The target is bacterial thioredoxin: MANNNVVSLGDDTFKQEVLEATGPILVDFWAPWCGPCKMLGPVVEELAGDYQGKAKICKLNVDESSKTAGEFGVMSIPTMVVFKDGKEVNRLVGFMPKANIAKVLDQIL

The starting minibinder: QEEFDEEELYEEAVEYMRREYRRYGRNVLSDEDEVQVAVFVRRLKSGRRVFLELEFTYDPERDEIRVLDYEFIR

The two are predicted to dock like this:
């Protein structure tokens, strides 16, 4: 409810919002029927608040936007793909605590 | 008859997770026995997608996935 800082992406907006953007961006590839993805959701929401103005935190529902998942070879969820200045620089696979994700983001600010 | 072989898909999923965790698992694992849950997604030639949920551990010393449980879903 009070966590609108996470940008929802689709196949139509991914290029503009991620590939043509500058700065650090994290994209959470998820689906609503995926249990561990739902566990990760609140973690990603907290990060979006913490990194407001520092990194863009996004999510992409692979059921609705399967083209992008395919193009980046995301064959498991949850998977977070990390971009800097439109280029993929890291991946984070599976559920993990907030601190692990923050450590990766802090390295590319 | 069947559009896919469950045993072959299971083996594909385990191998995919092994490669992913070998490459990226250092960002996730806090110790070697931490249980992981992930969903593997495979698109069949028909366009149908198959989803396999895996509960597993990854042993970095042996480069092995140990499956604790799995379920074909959706």
């Amino acid at each position: 409810m009070a966590n609108n800082n996470v940008v929802s992406l689709g196949d139509d907006t991914f290029k503009q919002e991620v590939l043509e953007a500058t700065g650090p961006i994290l994209v959470d590839f998820w689906a609503p029927w995926c249990g561990p993805c739902k566990m990760l959701g609140p973690v990603v929401e907290e990060l979006a608040g913490d990194y407001q103005g520092k990194a863009k935190i996004c999510k992409l529902n692979v059921d609705e936007s399967s083209k992008t998942a395919g193009e980046f070879g995301v064959m498991s969820i949850p998977t977070m793909v990390v971009f800097k200045d439109g280029k993929e620089v890291n991946r984070l696979v599976g559920f993990m605590p907030k601190a692990n994700i923050a450590k990766v983001l802090d390295q590319i600010l | 008859q069947e559009e896919f072989d469950e045993e072959e898909l299971y083996e594909e999923a385990v191998e995919y997770m092994r490669r992913e965790y070998r490459r990226y698992g250092r960002n996730v694992l806090s110790d070697e026995d931490e249980v992981q849950v992930a969903v593997f997604v495979r698109r069949l030639k028909s366009g149908r997608r198959v989803f396999l949920e895996l509960e597993f551990t990854y042993d970095p010393e042996r480069d092995e996935i140990r499956v604790l449980d799995y379920e074909f879903i959706r």

All structures and binding outcomes here are computed predictions, not measurements.

## Step 1: Positions 27, 43 and 51

Should we prioritize swapping binder Asn27 to Asp, Arg43 to Glu and Phe51 to Tyr together?

Result: No, predicted binding falls, so the starting design remains the reference, our best so far. The binder shifts, its Tyr16 loses hydrogen bonds to the target backbone, and position 43 releases target Ser66. Tyr51 still meets target Trp33. No single swap can be blamed.

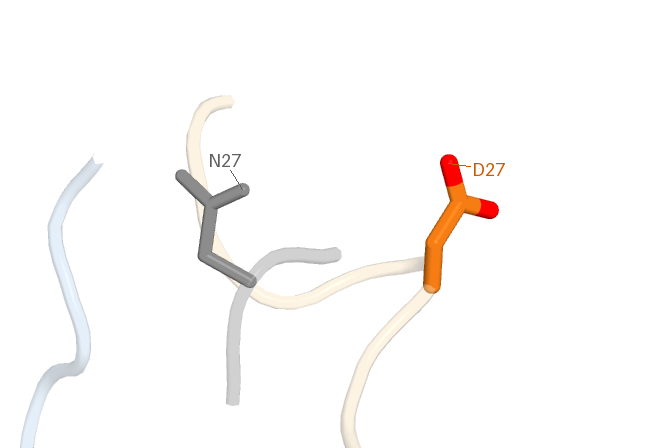
Asn27 to Asp, with the old binder overlaid on the new pose, old side chain gray and new orange; target residues, elsewhere blue, are too distant to appear. Dashes in these pictures mark polar contacts in a single prediction; a bond that most other predictions lack is treated as absent in the text.

## Step 2: Position 21

Is Tyr21 to Ile likely to hurt the interaction?

Result: Yes, it likely does. On the binder's helix, tyrosine rests against target Val93, which isoleucine only grazes, probably for lack of reach.

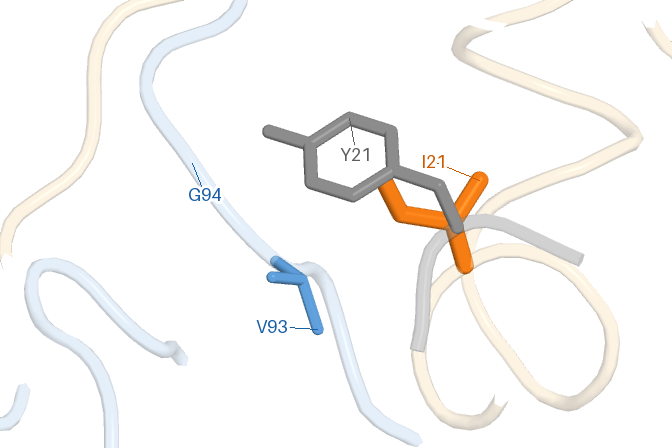
Tyr21 to Ile, with target Val93 and Gly94.

## Step 3: Position 42

Should Arg42 to Lys be avoided?

Result: Not necessarily; it is predicted to be neutral. This first-strand arginine only brushes target Met75, and lysine makes no lasting contact, so little seems at stake. Neutral swaps, like harmful ones, are not carried forward.

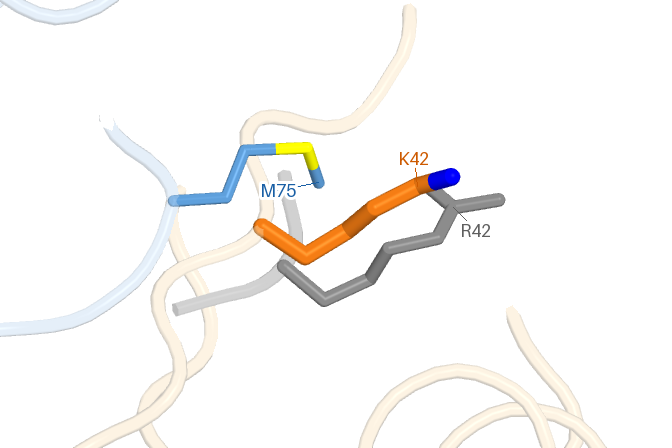
Arg42 to Lys, with target Met75.

## Step 4: Position 39

Does Val39 to Gly deserve priority?

Result: No, modelled binding falls. The first strand keeps its backbone hydrogen bond to target Ile77, but glycine has no side chain to nestle against target Trp33, Cys34 and Ile77. Backbone pairing apparently does only part of the job.

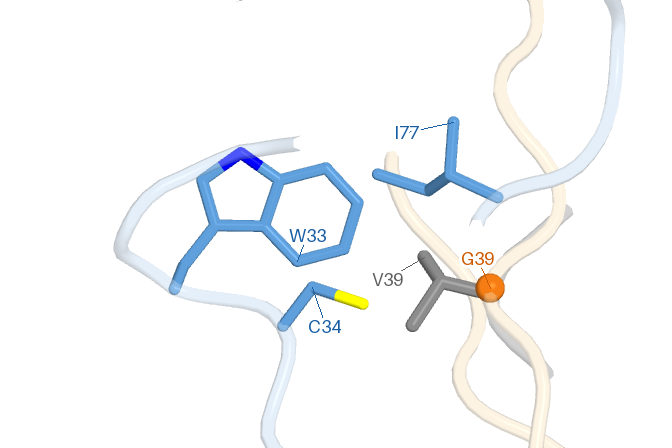
Val39 to Gly, with target Trp33, Cys34 and Ile77.

## Step 5: Position 20

Would Glu20 to Asp hurt?

Result: Yes, it is expected to. The shorter helix residue gains a salt bridge to target Arg91, but binder Arg23 now sits near that same positive charge, and binder Tyr24 leaves target Val93. Such costs may outweigh the new pairing.

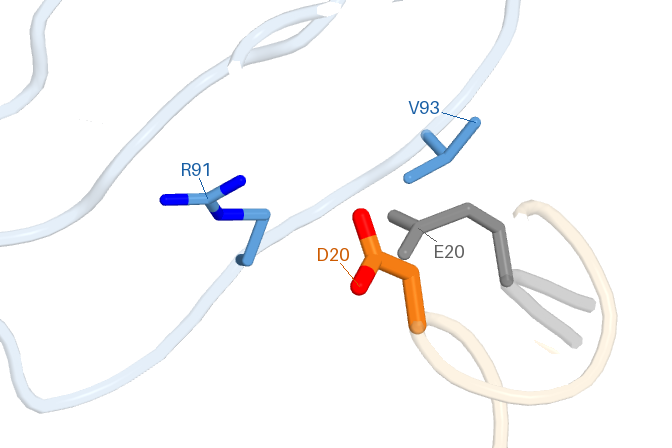
Glu20 to Asp, with target Arg91 and Val93.

## Step 6: Position 73

Should we avoid Ile73 to Trp?

Result: Yes, predicted binding drops. Either loop residue lies against target Trp33, but with tryptophan, contacts elsewhere rearrange and binder Val39 loses target Cys34. The larger ring may unsettle its neighbours.

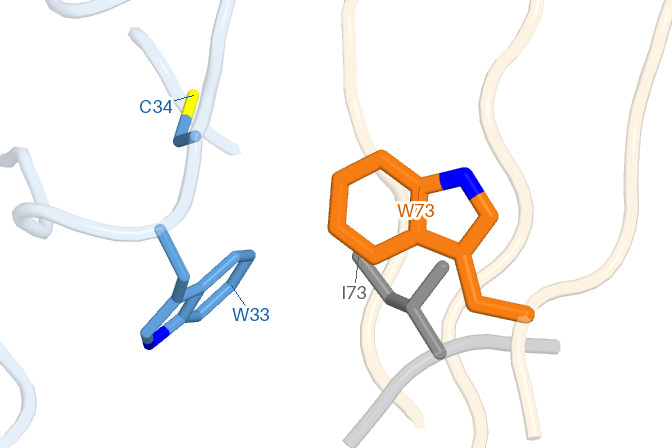
Ile73 to Trp, with target Trp33 and Cys34.

## Step 7: Positions 16, 24 and 40

Should we prioritize combining Tyr16 to Arg, Tyr24 to Thr and Phe40 to Arg?

Result: No, computed binding falls. The binder shifts, position 16 loses its hydrogen bonds to the backbone of target Gly73 and Met75, and position 24 leaves target Arg91 and Val93. The aromatic rings plausibly help seat the binder, though their effects cannot be separated.

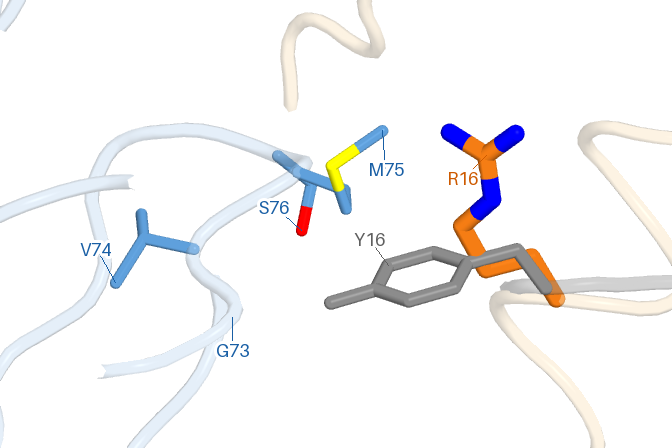
Tyr16 to Arg, with target Gly73, Val74, Met75 and Ser76.

## Step 8: Positions 21, 38 and 49

Are Tyr21 to Leu, Ala38 to Tyr and Arg49 to Lys together likely to hurt?

Result: Yes, the predicted loss is large. In the reference, Tyr21 meets target Val93, Ala38 skims target Pro36 and Ile77, and Arg49 holds target Val62 and Asp63. The variant cannot be placed reliably, so contacts cannot identify the cause.

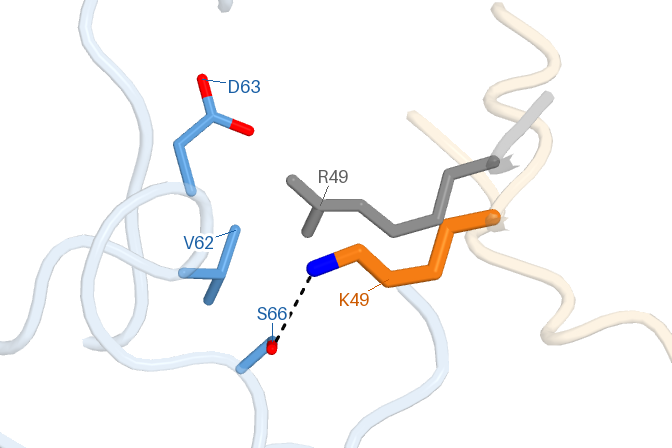
Arg49 to Lys, with target Val62, Asp63 and Ser66.

## Step 9: Position 43

Should Arg43 to Ala be avoided?

Result: Not necessarily; modelled binding is about the same. The first strand gives up a hydrogen bond to target Ser66, which therefore appears dispensable.

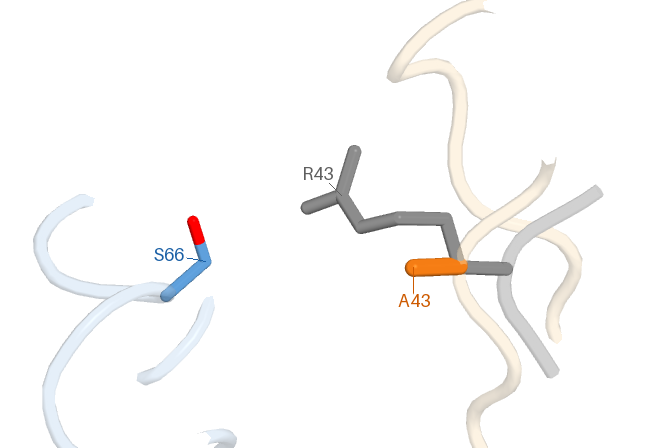
Arg43 to Ala, with target Ser66.

## Step 10: Position 39

Is Val39 to Met worth prioritizing?

Result: No, predicted binding falls. Methionine keeps valine's contacts with target Trp33, Cys34 and Ile77, yet binder Ile73 loses target Trp33 and binder Arg49 loses its bond to target Val62. A longer chain may fit here only at its neighbours' expense.

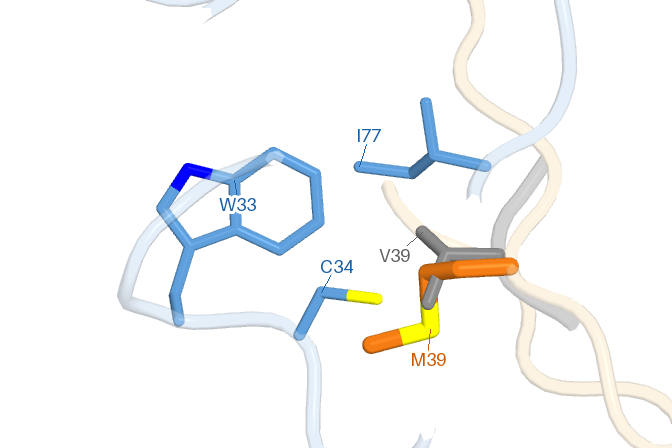
Val39 to Met, with target Trp33, Cys34 and Ile77.

## Step 11: Position 41

Is Val41 to Ile likely to hurt?

Result: No, it is predicted to help, and this design becomes the reference. The strand retains its backbone hydrogen bond to target Met75, while the side chain now reaches target Met75 and Ile77. The extra carbon probably buries more hydrophobic surface.

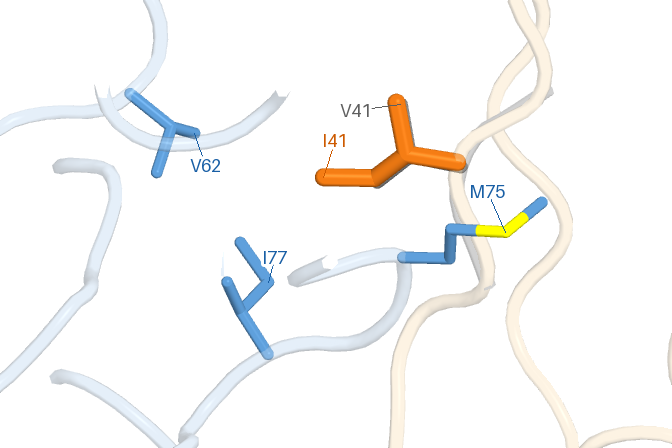
Val41 to Ile, with target Val62, Met75 and Ile77.

## Step 12: Position 39

Should we avoid Val39 to Gln?

Result: Yes, computed binding drops sharply. Glutamine preserves the contact with target Trp33 and the backbone bond to target Ile77, and even adds target Cys34. The likely cost is burying a polar amide in nonpolar surroundings.

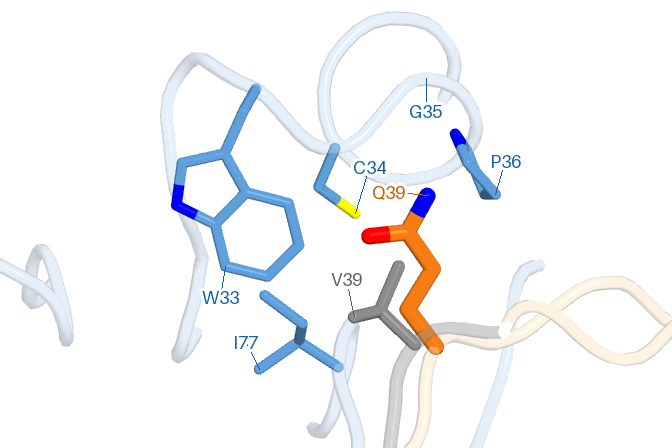
Val39 to Gln, with target Trp33, Cys34, Pro36 and Ile77.

## Step 13: Position 49

Should Arg49 to Gly get priority?

Result: No, predicted binding falls steeply. From the second strand, arginine forms a salt bridge with target Asp63 and a hydrogen bond to the backbone of target Val62. Glycine supplies neither, and its flexibility may also loosen the strand.

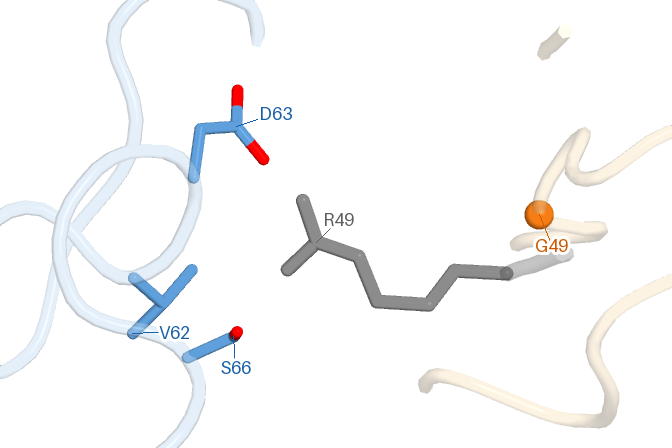
Arg49 to Gly, with target Val62, Asp63 and Ser66.

## Step 14: Position 40

Would Phe40 to Leu harm the interaction?

Result: No, it is expected to stay about the same. This strand position trades contact with target Met75 for target Ser76, apparently an even exchange.

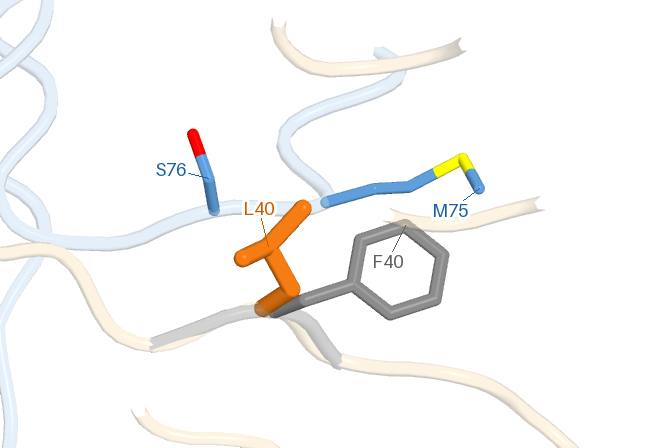
Phe40 to Leu, with target Met75 and Ser76.

## Step 15: Position 37

Should Val37 to Trp be avoided?

Result: Not necessarily; the prediction is neutral. On the first strand, tryptophan keeps valine's contact with target Pro36 and adds target Met39. There seems to be room for bulk, but little reward.

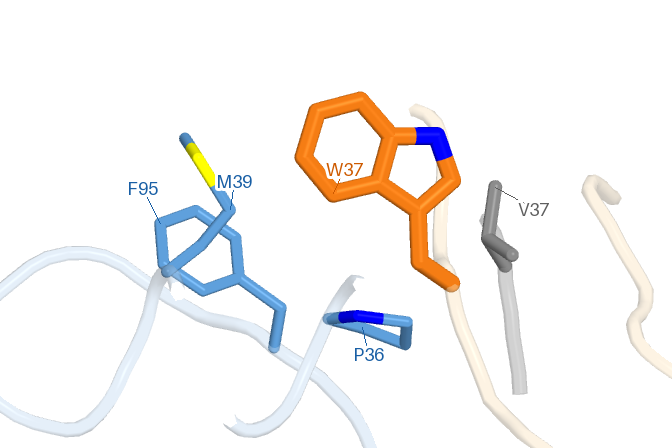
Val37 to Trp, with target Pro36, Met39 and Phe95.

## Step 16: Position 20

Should we prioritize Glu20 to Ile?

Result: No particular reason; predicted binding is essentially unchanged. Isoleucine touches target Arg91 as well as Val93, but binder Tyr16 and Met17 slip off target Ser76. Gains and losses along the helix may cancel.

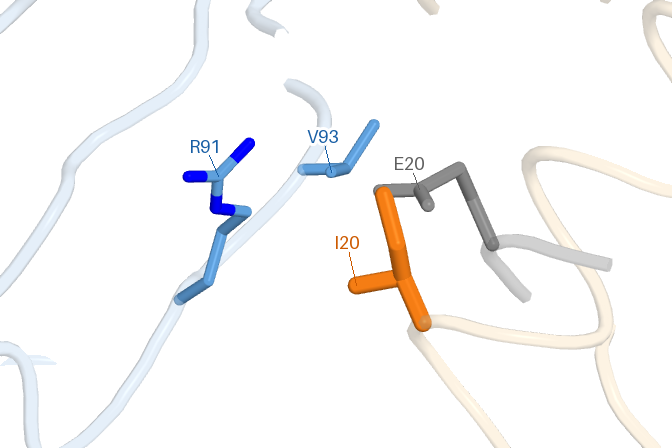
Glu20 to Ile, with target Arg91 and Val93.

## Step 17: Position 36

Is Gln36 to Ile likely to hurt?

Result: No, modelled binding improves, and the swap joins Ile41 in the reference. Glutamine only grazes target Phe95, whereas isoleucine settles against target Gly94. A branched hydrophobe suits a strand and may cover the backbone that glycine leaves exposed. Binder Tyr21 and Tyr24 also gain hydrogen bonds, to the target's Val93 backbone and Glu88 respectively.

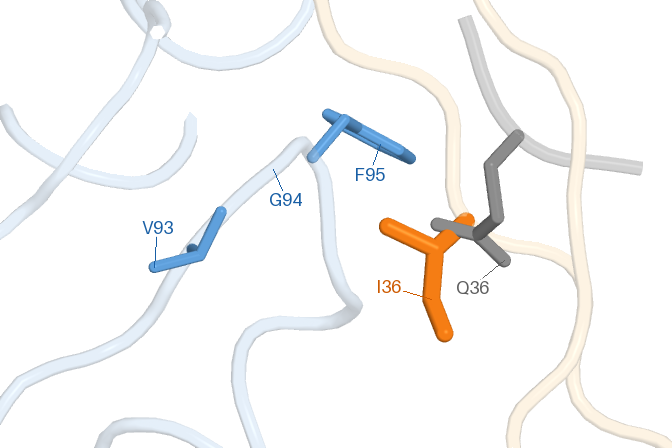
Gln36 to Ile, with target Val93, Gly94 and Phe95.

## Step 18: Position 27

Should Asn27 to Asp alone be avoided?

Result: Not necessarily; it is predicted to be neutral. Either helix residue only brushes target Lys103, so the added negative charge seems to find no firm partner.

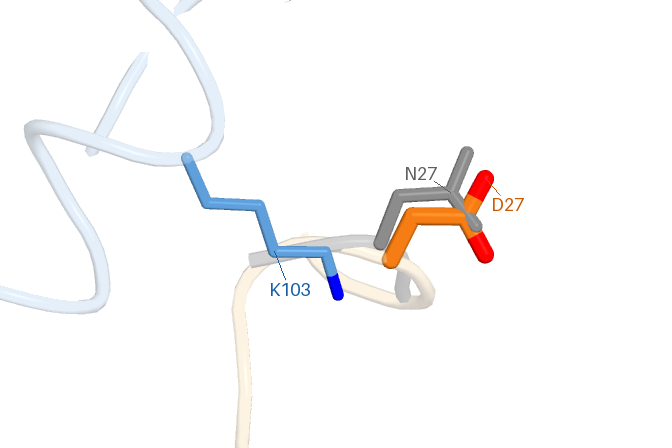
Asn27 to Asp, with target Lys103.

## Step 19: Positions 9, 27 and 40

Should we prioritize Leu9 to Val, Asn27 to Asp and Phe40 to Tyr together?

Result: Yes, predicted binding rises, and all three enter the reference. Asp27 now hydrogen-bonds to target Asn90, Tyr40 keeps phenylalanine's contact with target Met75, and helix position 9 has no lasting target contact before or after. Since Asp27 alone is neutral, the gain can be assigned only to the set.

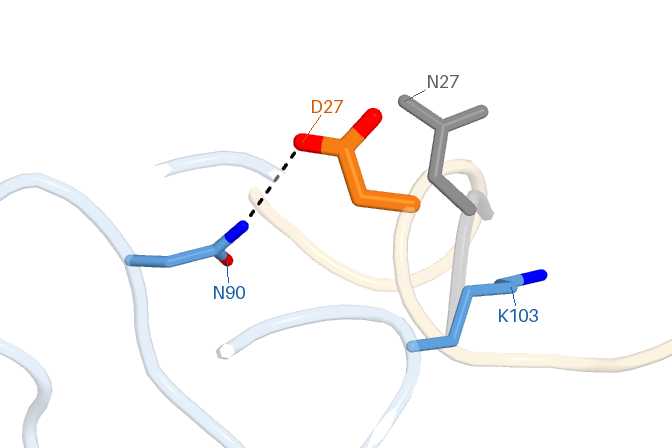
Asn27 to Asp, with target Asn90 and Lys103.

## What thioredoxin wants from a binder

The best design carries Leu9 to Val, Asn27 to Asp, Gln36 to Ile, Phe40 to Tyr and Val41 to Ile, and is predicted to bind far better than the start: QEEFDEEEVYEEAVEYMRREYRRYGRDVLSDEDEVIVAVYIRRLKSGRRVFLELEFTYDPERDEIRVLDYEFIR

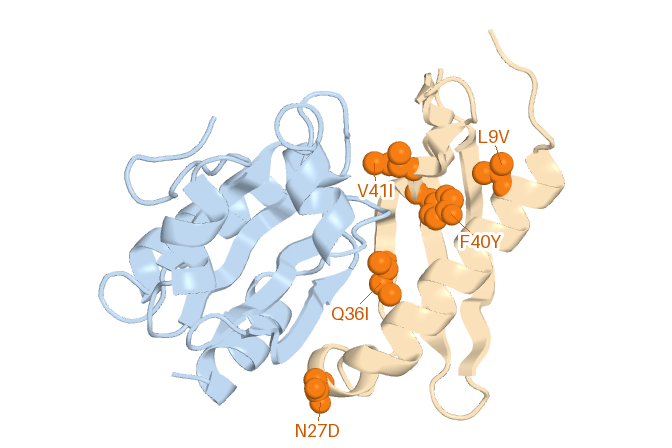
The final complex, with the target pale blue, the binder pale orange and side chains differing from the start as orange spheres.

The predictions favor a first strand whose positions 37, 39 and 41 pair with the backbone of target Phe95, Ile77 and Met75. Its side chains do best as well-sized hydrophobes: isoleucine at 36 and 41, and compact valine at 39 against target Trp33. Positions 37, 40, 42 and 43 appear more tolerant.

On either side of that strand, they favor keeping binder Arg49 opposite target Asp63 and binder Tyr21 against target Val93. Binder Tyr16 and Tyr24 also combine ring contacts with hydrogen bonds, though neither is tested alone.

They argue against glycine, methionine or especially glutamine at binder position 39, glycine at 49, isoleucine at 21, aspartate at 20 and tryptophan at 73. An added contact seems to pay only when it suits the local chemistry and costs little elsewhere.